Biochemist: The target is the cyanophage baseplate Pam3 plug gp18 domain-containing protein from Azospirillum baldaniorum.

Target sequence: MAEFEIPTIPAAQRMTITLGGTIYQLAIDWNGAASCWVLDITDQGGLGLVQGVPLVTGVNLLEQVGYLLIGGARAEILVQSDNNPDLVPSYETLGSTGHLYFTTP

Starting nanobody, numbered sequentially along the chain: QVQLQESGGGLVQAGGSLRLSCAGSGRVLRANYLAWFRQAPGKEREFVSSITRGIEVIVYRDSVKGRFTIARDNAANAVYLQMNSLKPEDTAVYYCAAGKNPLEPRYWGQGTQVTVSS

Predicted structure:
């Protein structure tokens, strides 16, 4: 199992990350109505792999795309907070005490 | 002692381009995060873009994505910010930063002024 943190900031952000030789684009935006951060993932061709998934703890954010293989393996994206791993990141804590992790078996 | 030094700022008309450079010691520029921040008058310093070491992750603030490009040159011990399609709201002092945590950089440059006129 390999795990690394995807760096985040408490602002609307866009990321390019290369995993297993494949480039993915991530977008993280704040949903004020739902009071949560939201993740979108697309491939280089613009295909939406994950859309509008809340950054909440206790679940694999990639669960609904279980067919997605990164580097030939099923991957997970998890959210955890320092000192209280079940605490959902607030607007201000994303990137400081609230963390986004990427794992592969 | 100054461990990071920005250059390349200046005055440019809207729609124009500038390329900022940040030079430093190899130790500082090999930090996990290299980043650009900016601070407009009367506002708090804000994150613009970052690039990580190892597994490369490039992050942009949404408002600059597609216009700004961060790049690292390890041989030159430098990081760059290419800024295209500049807008008056991009006017700010731009800072180069380095550290292990993107929200709490350990090293900062002195800043370089970018002014975009209409």
């Amino acid at each position: 199992m390999a795990e690394f943190e995807i760096p985040t900031i408490p602002a609307a952000q866009r990321m390019t990350i290369t995993l297993g030789g494949t480039i993915y684009q991530l977008a993280i935006d704040w949903n004020g109505a739902a009071s949560c951060w939201v993740l979108d993932i697309t491939d280089q061709g613009g295909l939406g792999l994950v859309q509008g998934v809340p950054l909440v703890t206790g679940v694999n954010l990639l669960e609904q795309v279980g067919y997605l293989l990164i580097g030939g393996a099923r991957a997970e994206i998890l959210v955890q907070s320092d000192n209280n791993p079940d605490l959902v990141p607030s607007y201000e804590t994303l990137g400081s005490t609230g963390h986004l992790y990427f794992t592969t078996p | 002692q100054v461990q990071l030094q920005e250059s390349g700022g200046g005055l440019v008309q809207a729609g124009g381009s500038l390329r900022l450079s940040c030079a430093g010691s190899g130790r500082v520029l090999r930090a996990n995060y290299l980043a650009w921040f900016r601070q407009a008058p009367g506002k708090e310093r804000e994150f613009v873009s970052s690039i990580t070491r190892g597994i490369e992750v490039i992050v942009y603030r949404d408002s600059v994505k597609g216009r700004f490009t961060i790049a690292r040159d390890n041989a030159a011990n430098a990081v760059y910010l290419q800024m295209n399609s500049l807008k008056p709201e991009d006017t700010a002092v731009y800072y180069c930063a380095a550290g292990k945590n993107p929200l709490e950089p350990r090293y900062w440059g002195q800043g370089t002024q970018v002014t975009v006129s209409s």

Structural biologist: All structures here are computer models, and the effects on binding are predicted from them rather than measured.

Biochemist: What happens with Y33→K in the nanobody's CDR1 and T52→L in its CDR2?

Structural biologist: The pair underperforms in silico. Y33 rests against target P7, which T52 only grazes, and the variant cannot be placed reliably. Lysine may be a poor substitute for a ring beside proline, but either mutation could be responsible.

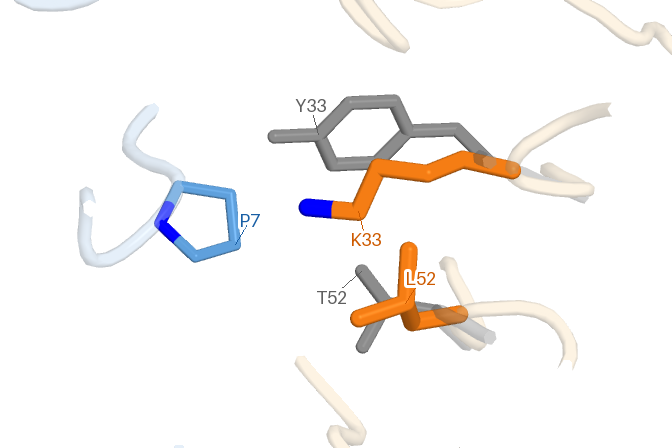
Y33→K and T52→L overlaid on the earlier pose near P7, with old side chains gray, new ones orange and target residues blue. Here and below, any dashes link polar atoms that lie close in one sampled model; the text follows the consensus of the predictions, so the two can differ.

Biochemist: And V59→D, in CDR2?

Structural biologist: It is predicted to be deleterious. Valine sits against target M15, while aspartate yields no dependable binding mode. A charge probably suits that greasy neighbor badly.

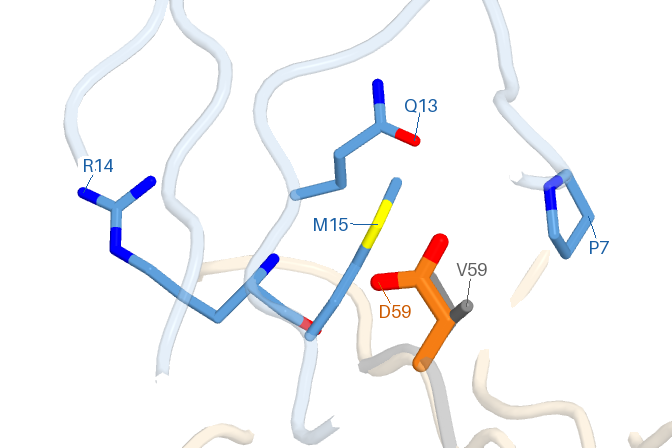
V59→D overlaid on the earlier pose, with target P7, Q13, R14 and M15.

Biochemist: Next door, how does I58→Y fare?

Structural biologist: It underperforms in silico. I58 hydrogen-bonds to target T16, backbone to backbone. Tyrosine could do that in principle, but its model is too uncertain to show what changes.

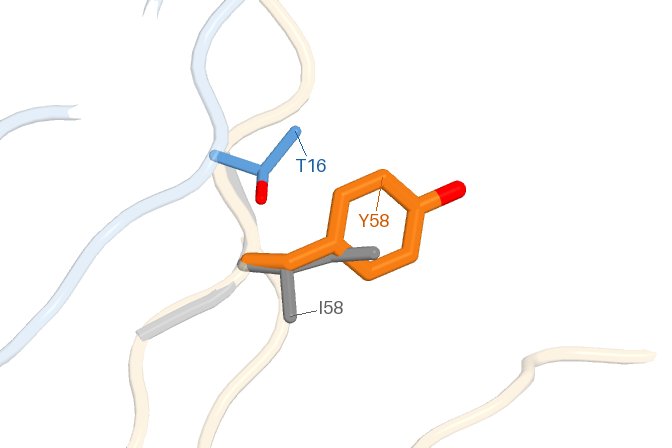
I58→Y beside target T16.

Biochemist: What about R30→S in CDR1?

Structural biologist: That is predicted to be neutral, so the starting sequence remains the working design. R30 has no consistent target partner, which may explain the indifference, though the variant's placement is unresolved.

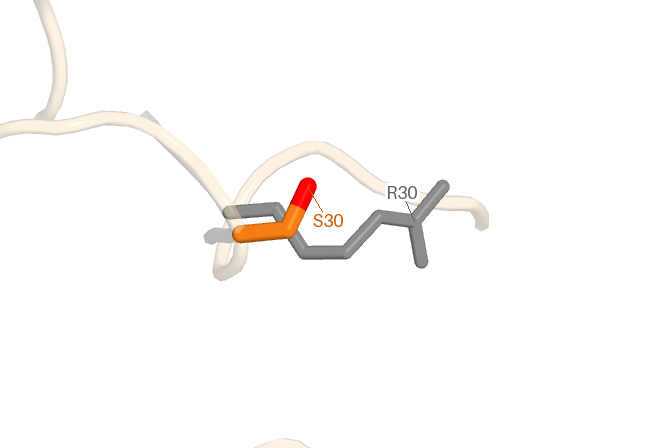
R30→S, with no target residue near enough to draw.

Biochemist: How does I58→V compare?

Structural biologist: It comes out about level in silico and is not adopted. The backbone bond to target T16 persists. Valine, like isoleucine, is nonpolar and beta-branched, which tends to favor an extended strand.

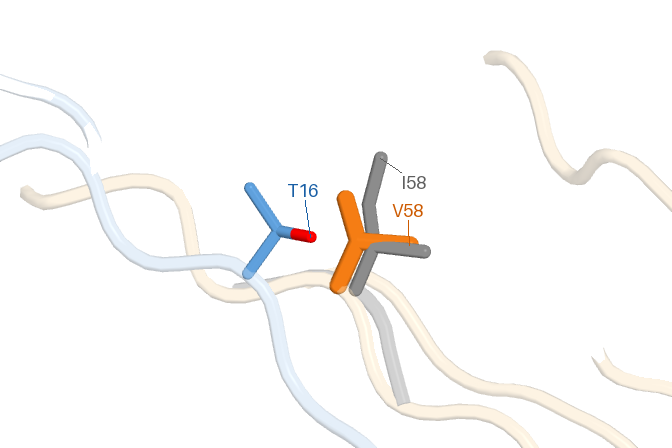
I58→V next to target T16.

Biochemist: Suppose we take V59→W.

Structural biologist: The prediction is deleterious. Valine's fit against target M15 gives way to an uncertain arrangement. Since tryptophan is hydrophobic too, size may matter here as well as polarity.

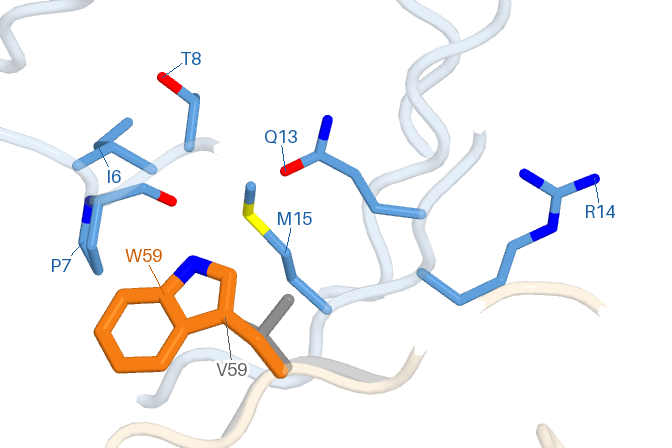
V59→W superposed on the earlier pose, near target P7, R14 and M15.

Biochemist: Over in CDR3, what does L103→D do?

Structural biologist: It underperforms in silico. Leucine lies against target I9, P10 and G95, and with aspartate no clear docking emerges. A negative charge may be unwelcome on that largely nonpolar patch.

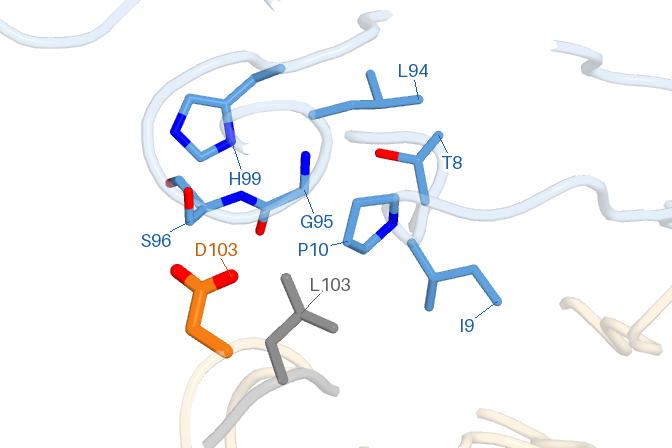
L103→D overlaid on the earlier pose, near target I9, P10 and G95.

Biochemist: And V57→Y together with I58→D, both in CDR2?

Structural biologist: The combination is predicted to be deleterious. V57 nestles against target P7 and I17 while I58 pairs with T16, and the variant has no trustworthy pose. Tyrosine might crowd the site or aspartate unsettle the strand; this round cannot separate them.

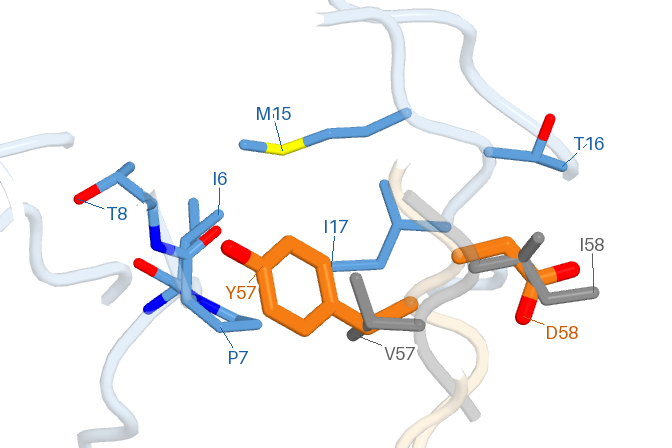
V57→Y and I58→D superposed on the earlier pose, near target P7, T16 and I17.

Biochemist: What comes of T52→G?

Structural biologist: Glycine underperforms in silico, and its complex is poorly defined. Threonine only brushes target P7, so that contact explains little. Perhaps its side chain helps hold CDR2 in shape.

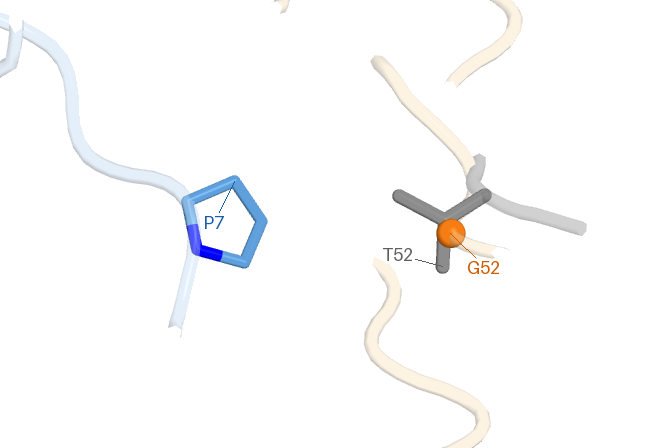
T52→G near target P7.

Biochemist: How about I58→T?

Structural biologist: That is predicted to be deleterious, with no model firm enough to confirm the bond to target T16. Threonine has roughly valine's shape but carries a hydroxyl, suggesting that branching is insufficient without nonpolar character.

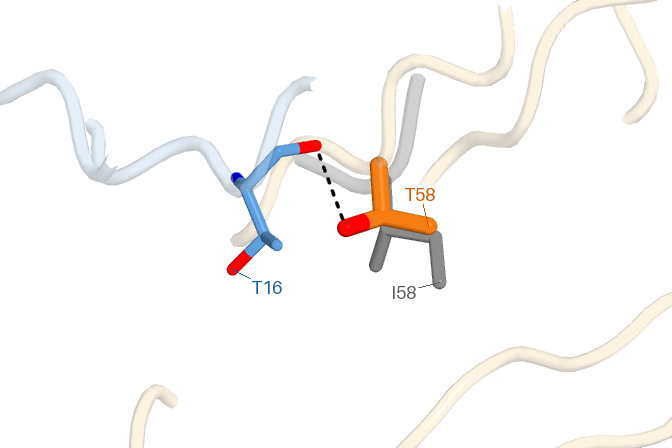
I58→T alongside target T16.

Biochemist: Where does V59→Y land?

Structural biologist: It underperforms the working design in silico. Again, valine's contact with target M15 is replaced by an unresolved interface. With aspartate and both aromatics faring poorly, I infer a preference for something compact and nonpolar.

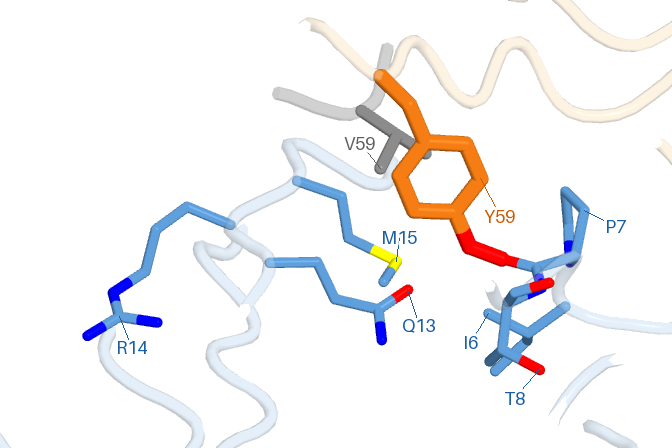
V59→Y among target residues including P7, R14 and M15.

Biochemist: What if Y33→K comes with P102→K in CDR3?

Structural biologist: Together they are predicted to be deleterious. Both original rings lean on target P7, and the double lysine variant finds no convincing position. Flexible, charged chains may cradle proline poorly, though neither mutation is isolated.

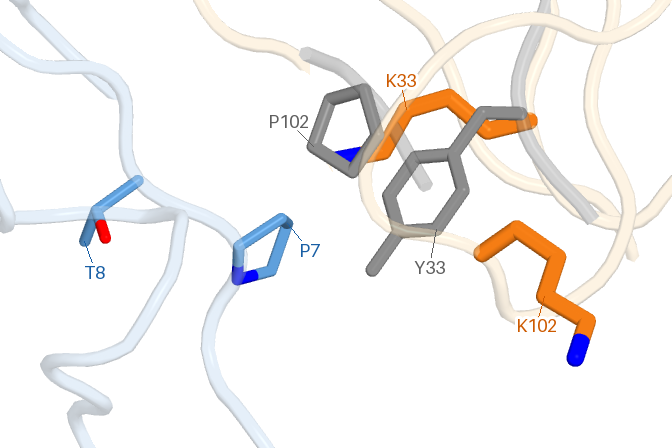
Y33→K and P102→K overlaid on the earlier pose, with target P7 and T8.

Biochemist: And V57→I combined with L103→S?

Structural biologist: This pair outperforms in silico and becomes the working design. I57 keeps target P7 and I17 and also reaches I6. S103 gives up leucine's packing, merely skimming target G95, S96 and H99. Elsewhere, binder V59 now meets target P7, and binder P102 meets target E5.

Isoleucine's extra carbon may fill the hydrophobic site better, but the credit cannot be assigned to either mutation. Leucine is evidently dispensable in this combination, so aspartate's earlier trouble may lie in its charge.

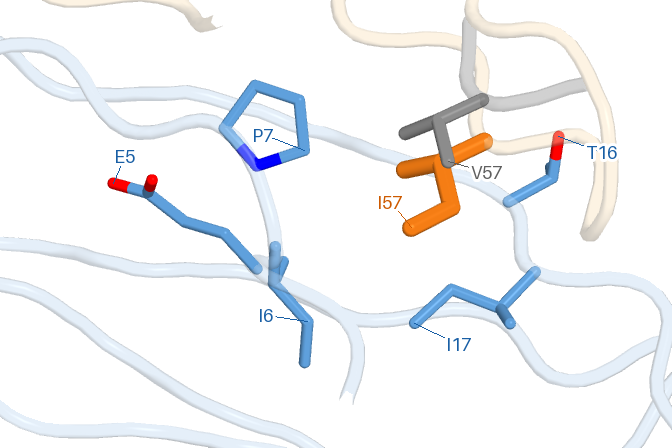
V57→I with target E5, I6, P7, T16 and I17.

Biochemist: On that background, what does G99→S do in the binder's CDR3?

Structural biologist: It is predicted to be beneficial and is carried forward. Neither glycine nor serine touches the target consistently, so contacts don't explain the gain. Serine might restrain the loop's flexibility.

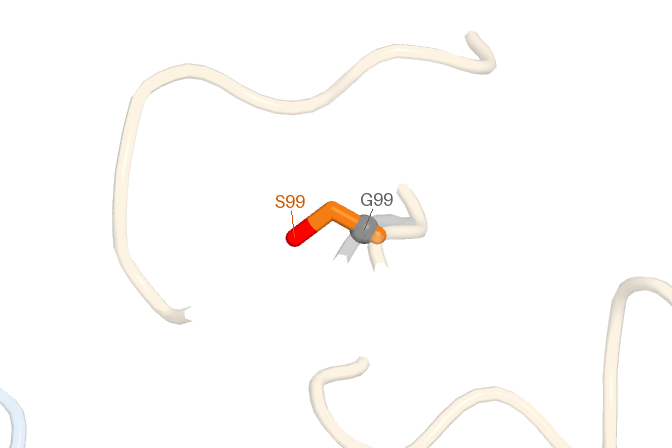
G99→S, with no target residue within drawing range.

Biochemist: What about E56→L in CDR2?

Structural biologist: It underperforms in silico, so glutamate stays. Both residues form a backbone hydrogen bond with target T18, and leucine adds packing against it. The extra contact doesn't account for the result; possibly this position is exposed enough to prefer a polar side chain.

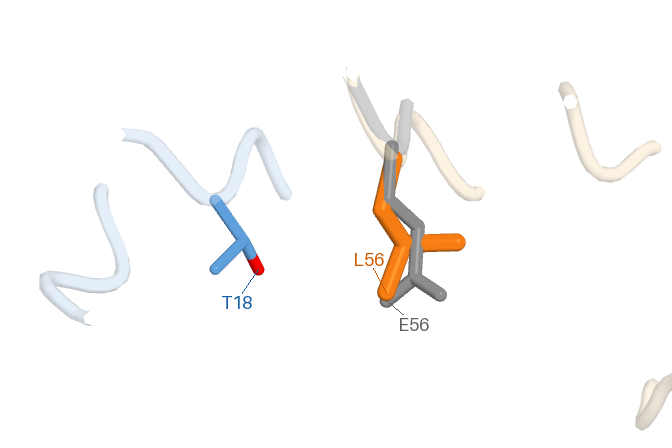
E56→L beside target T18.

Biochemist: And its neighbor, I55→P?

Structural biologist: Proline outperforms by a wide margin in silico and joins the working design. Like isoleucine, it lies against target F4 and L19. Binder I57 now reaches F4 too, while V59 loses its contact with target P7. Proline's ring may preorganize the CDR2 turn while still offering a nonpolar face to the phenylalanine.

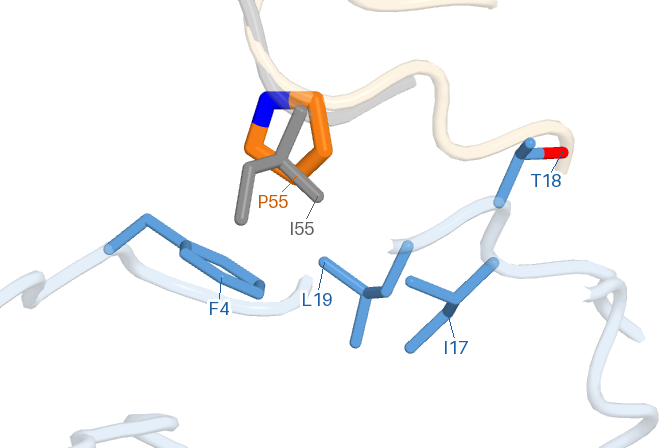
I55→P with target F4, I17, T18 and L19.

Biochemist: What does T52→L do by itself on this design?

Structural biologist: It is predicted to be strongly deleterious. Leucine presses on target P7, which threonine scarcely reaches, but binder Y33 loses P7, P55 loses target L19, and P102 loses target E5. The larger side chain seems to displace its neighbors. Given the glycine result, threonine may be about the size this spot needs.

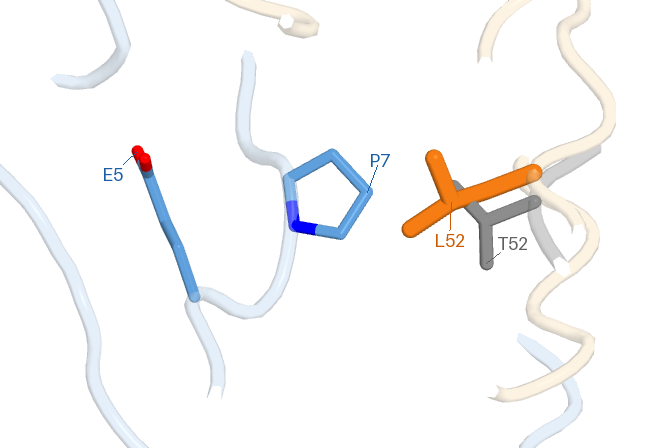
T52→L near target E5 and P7.

Biochemist: And I58→L?

Structural biologist: It underperforms in silico and is not kept. The backbone bond to target T16 survives, but the one between binder E56 and target T18 disappears. Leucine is nonpolar without being beta-branched, so it may support the strand less well. Needing both properties would fit every substitution at 58.

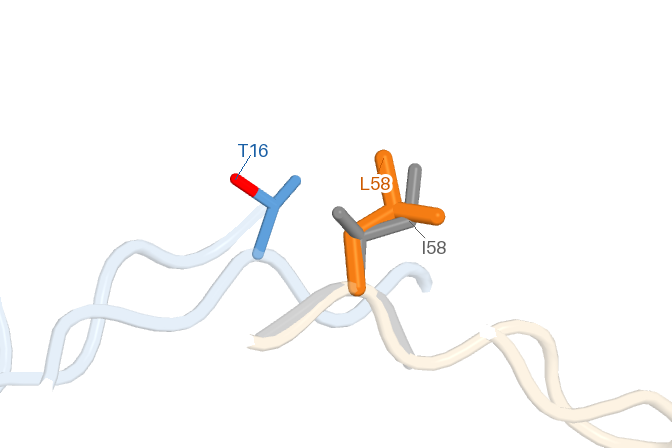
I58→L next to target T16.

Biochemist: Which design comes out best overall?

Structural biologist: The one carrying I55→P, V57→I, G99→S and L103→S. It far outperforms the start in silico, although its modelled interface is only moderately confident.

Its sequence: QVQLQESGGGLVQAGGSLRLSCAGSGRVLRANYLAWFRQAPGKEREFVSSITRGPEIIVYRDSVKGRFTIARDNAANAVYLQMNSLKPEDTAVYYCAASKNPSEPRYWGQGTQVTVSS

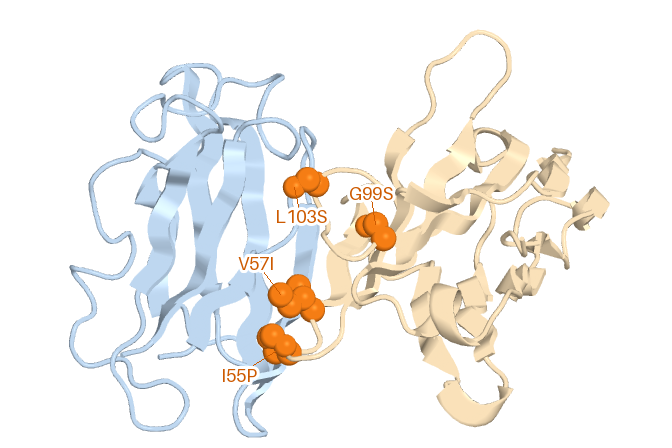
The whole final complex, with the target pale blue, the binder pale orange and the side chains that differ from the start as orange spheres.

Biochemist: So what does this target want from a binder?

Structural biologist: The predictions favor a strand that pairs with its own. Binder E56, I58 and Y60 make backbone hydrogen bonds to target T18, T16 and R14. In the framework, D62 bonds to the backbone of target A12 and forms a salt bridge with R14, while K65 lies against R14, and F47 and R61 against target I9. Those framework residues are never varied, so their preferences are untested.

Around that pairing, the models favor closely fitting nonpolar side chains: proline at 55 against target F4 and L19, isoleucine at 57 against F4, P7 and I17, and valine at 59 against M15. Binder Y33 and P102 set their rings against target P7. Position 58 does best with isoleucine or valine, 52 with threonine, and 56 with glutamate rather than leucine. Serine is favored at 99, and works at 103 alongside I57.

The predictions argue against aromatics or aspartate at 59, tyrosine, threonine or leucine at 58, glycine or leucine at 52, and aspartate at 103. Lysines at 33 and 102, tyrosine at 57 and aspartate at 58 are suspect only from paired mutations. Added contact is no guarantee either: leucine at 52 or 56 touches the target more and is still predicted to bind less well.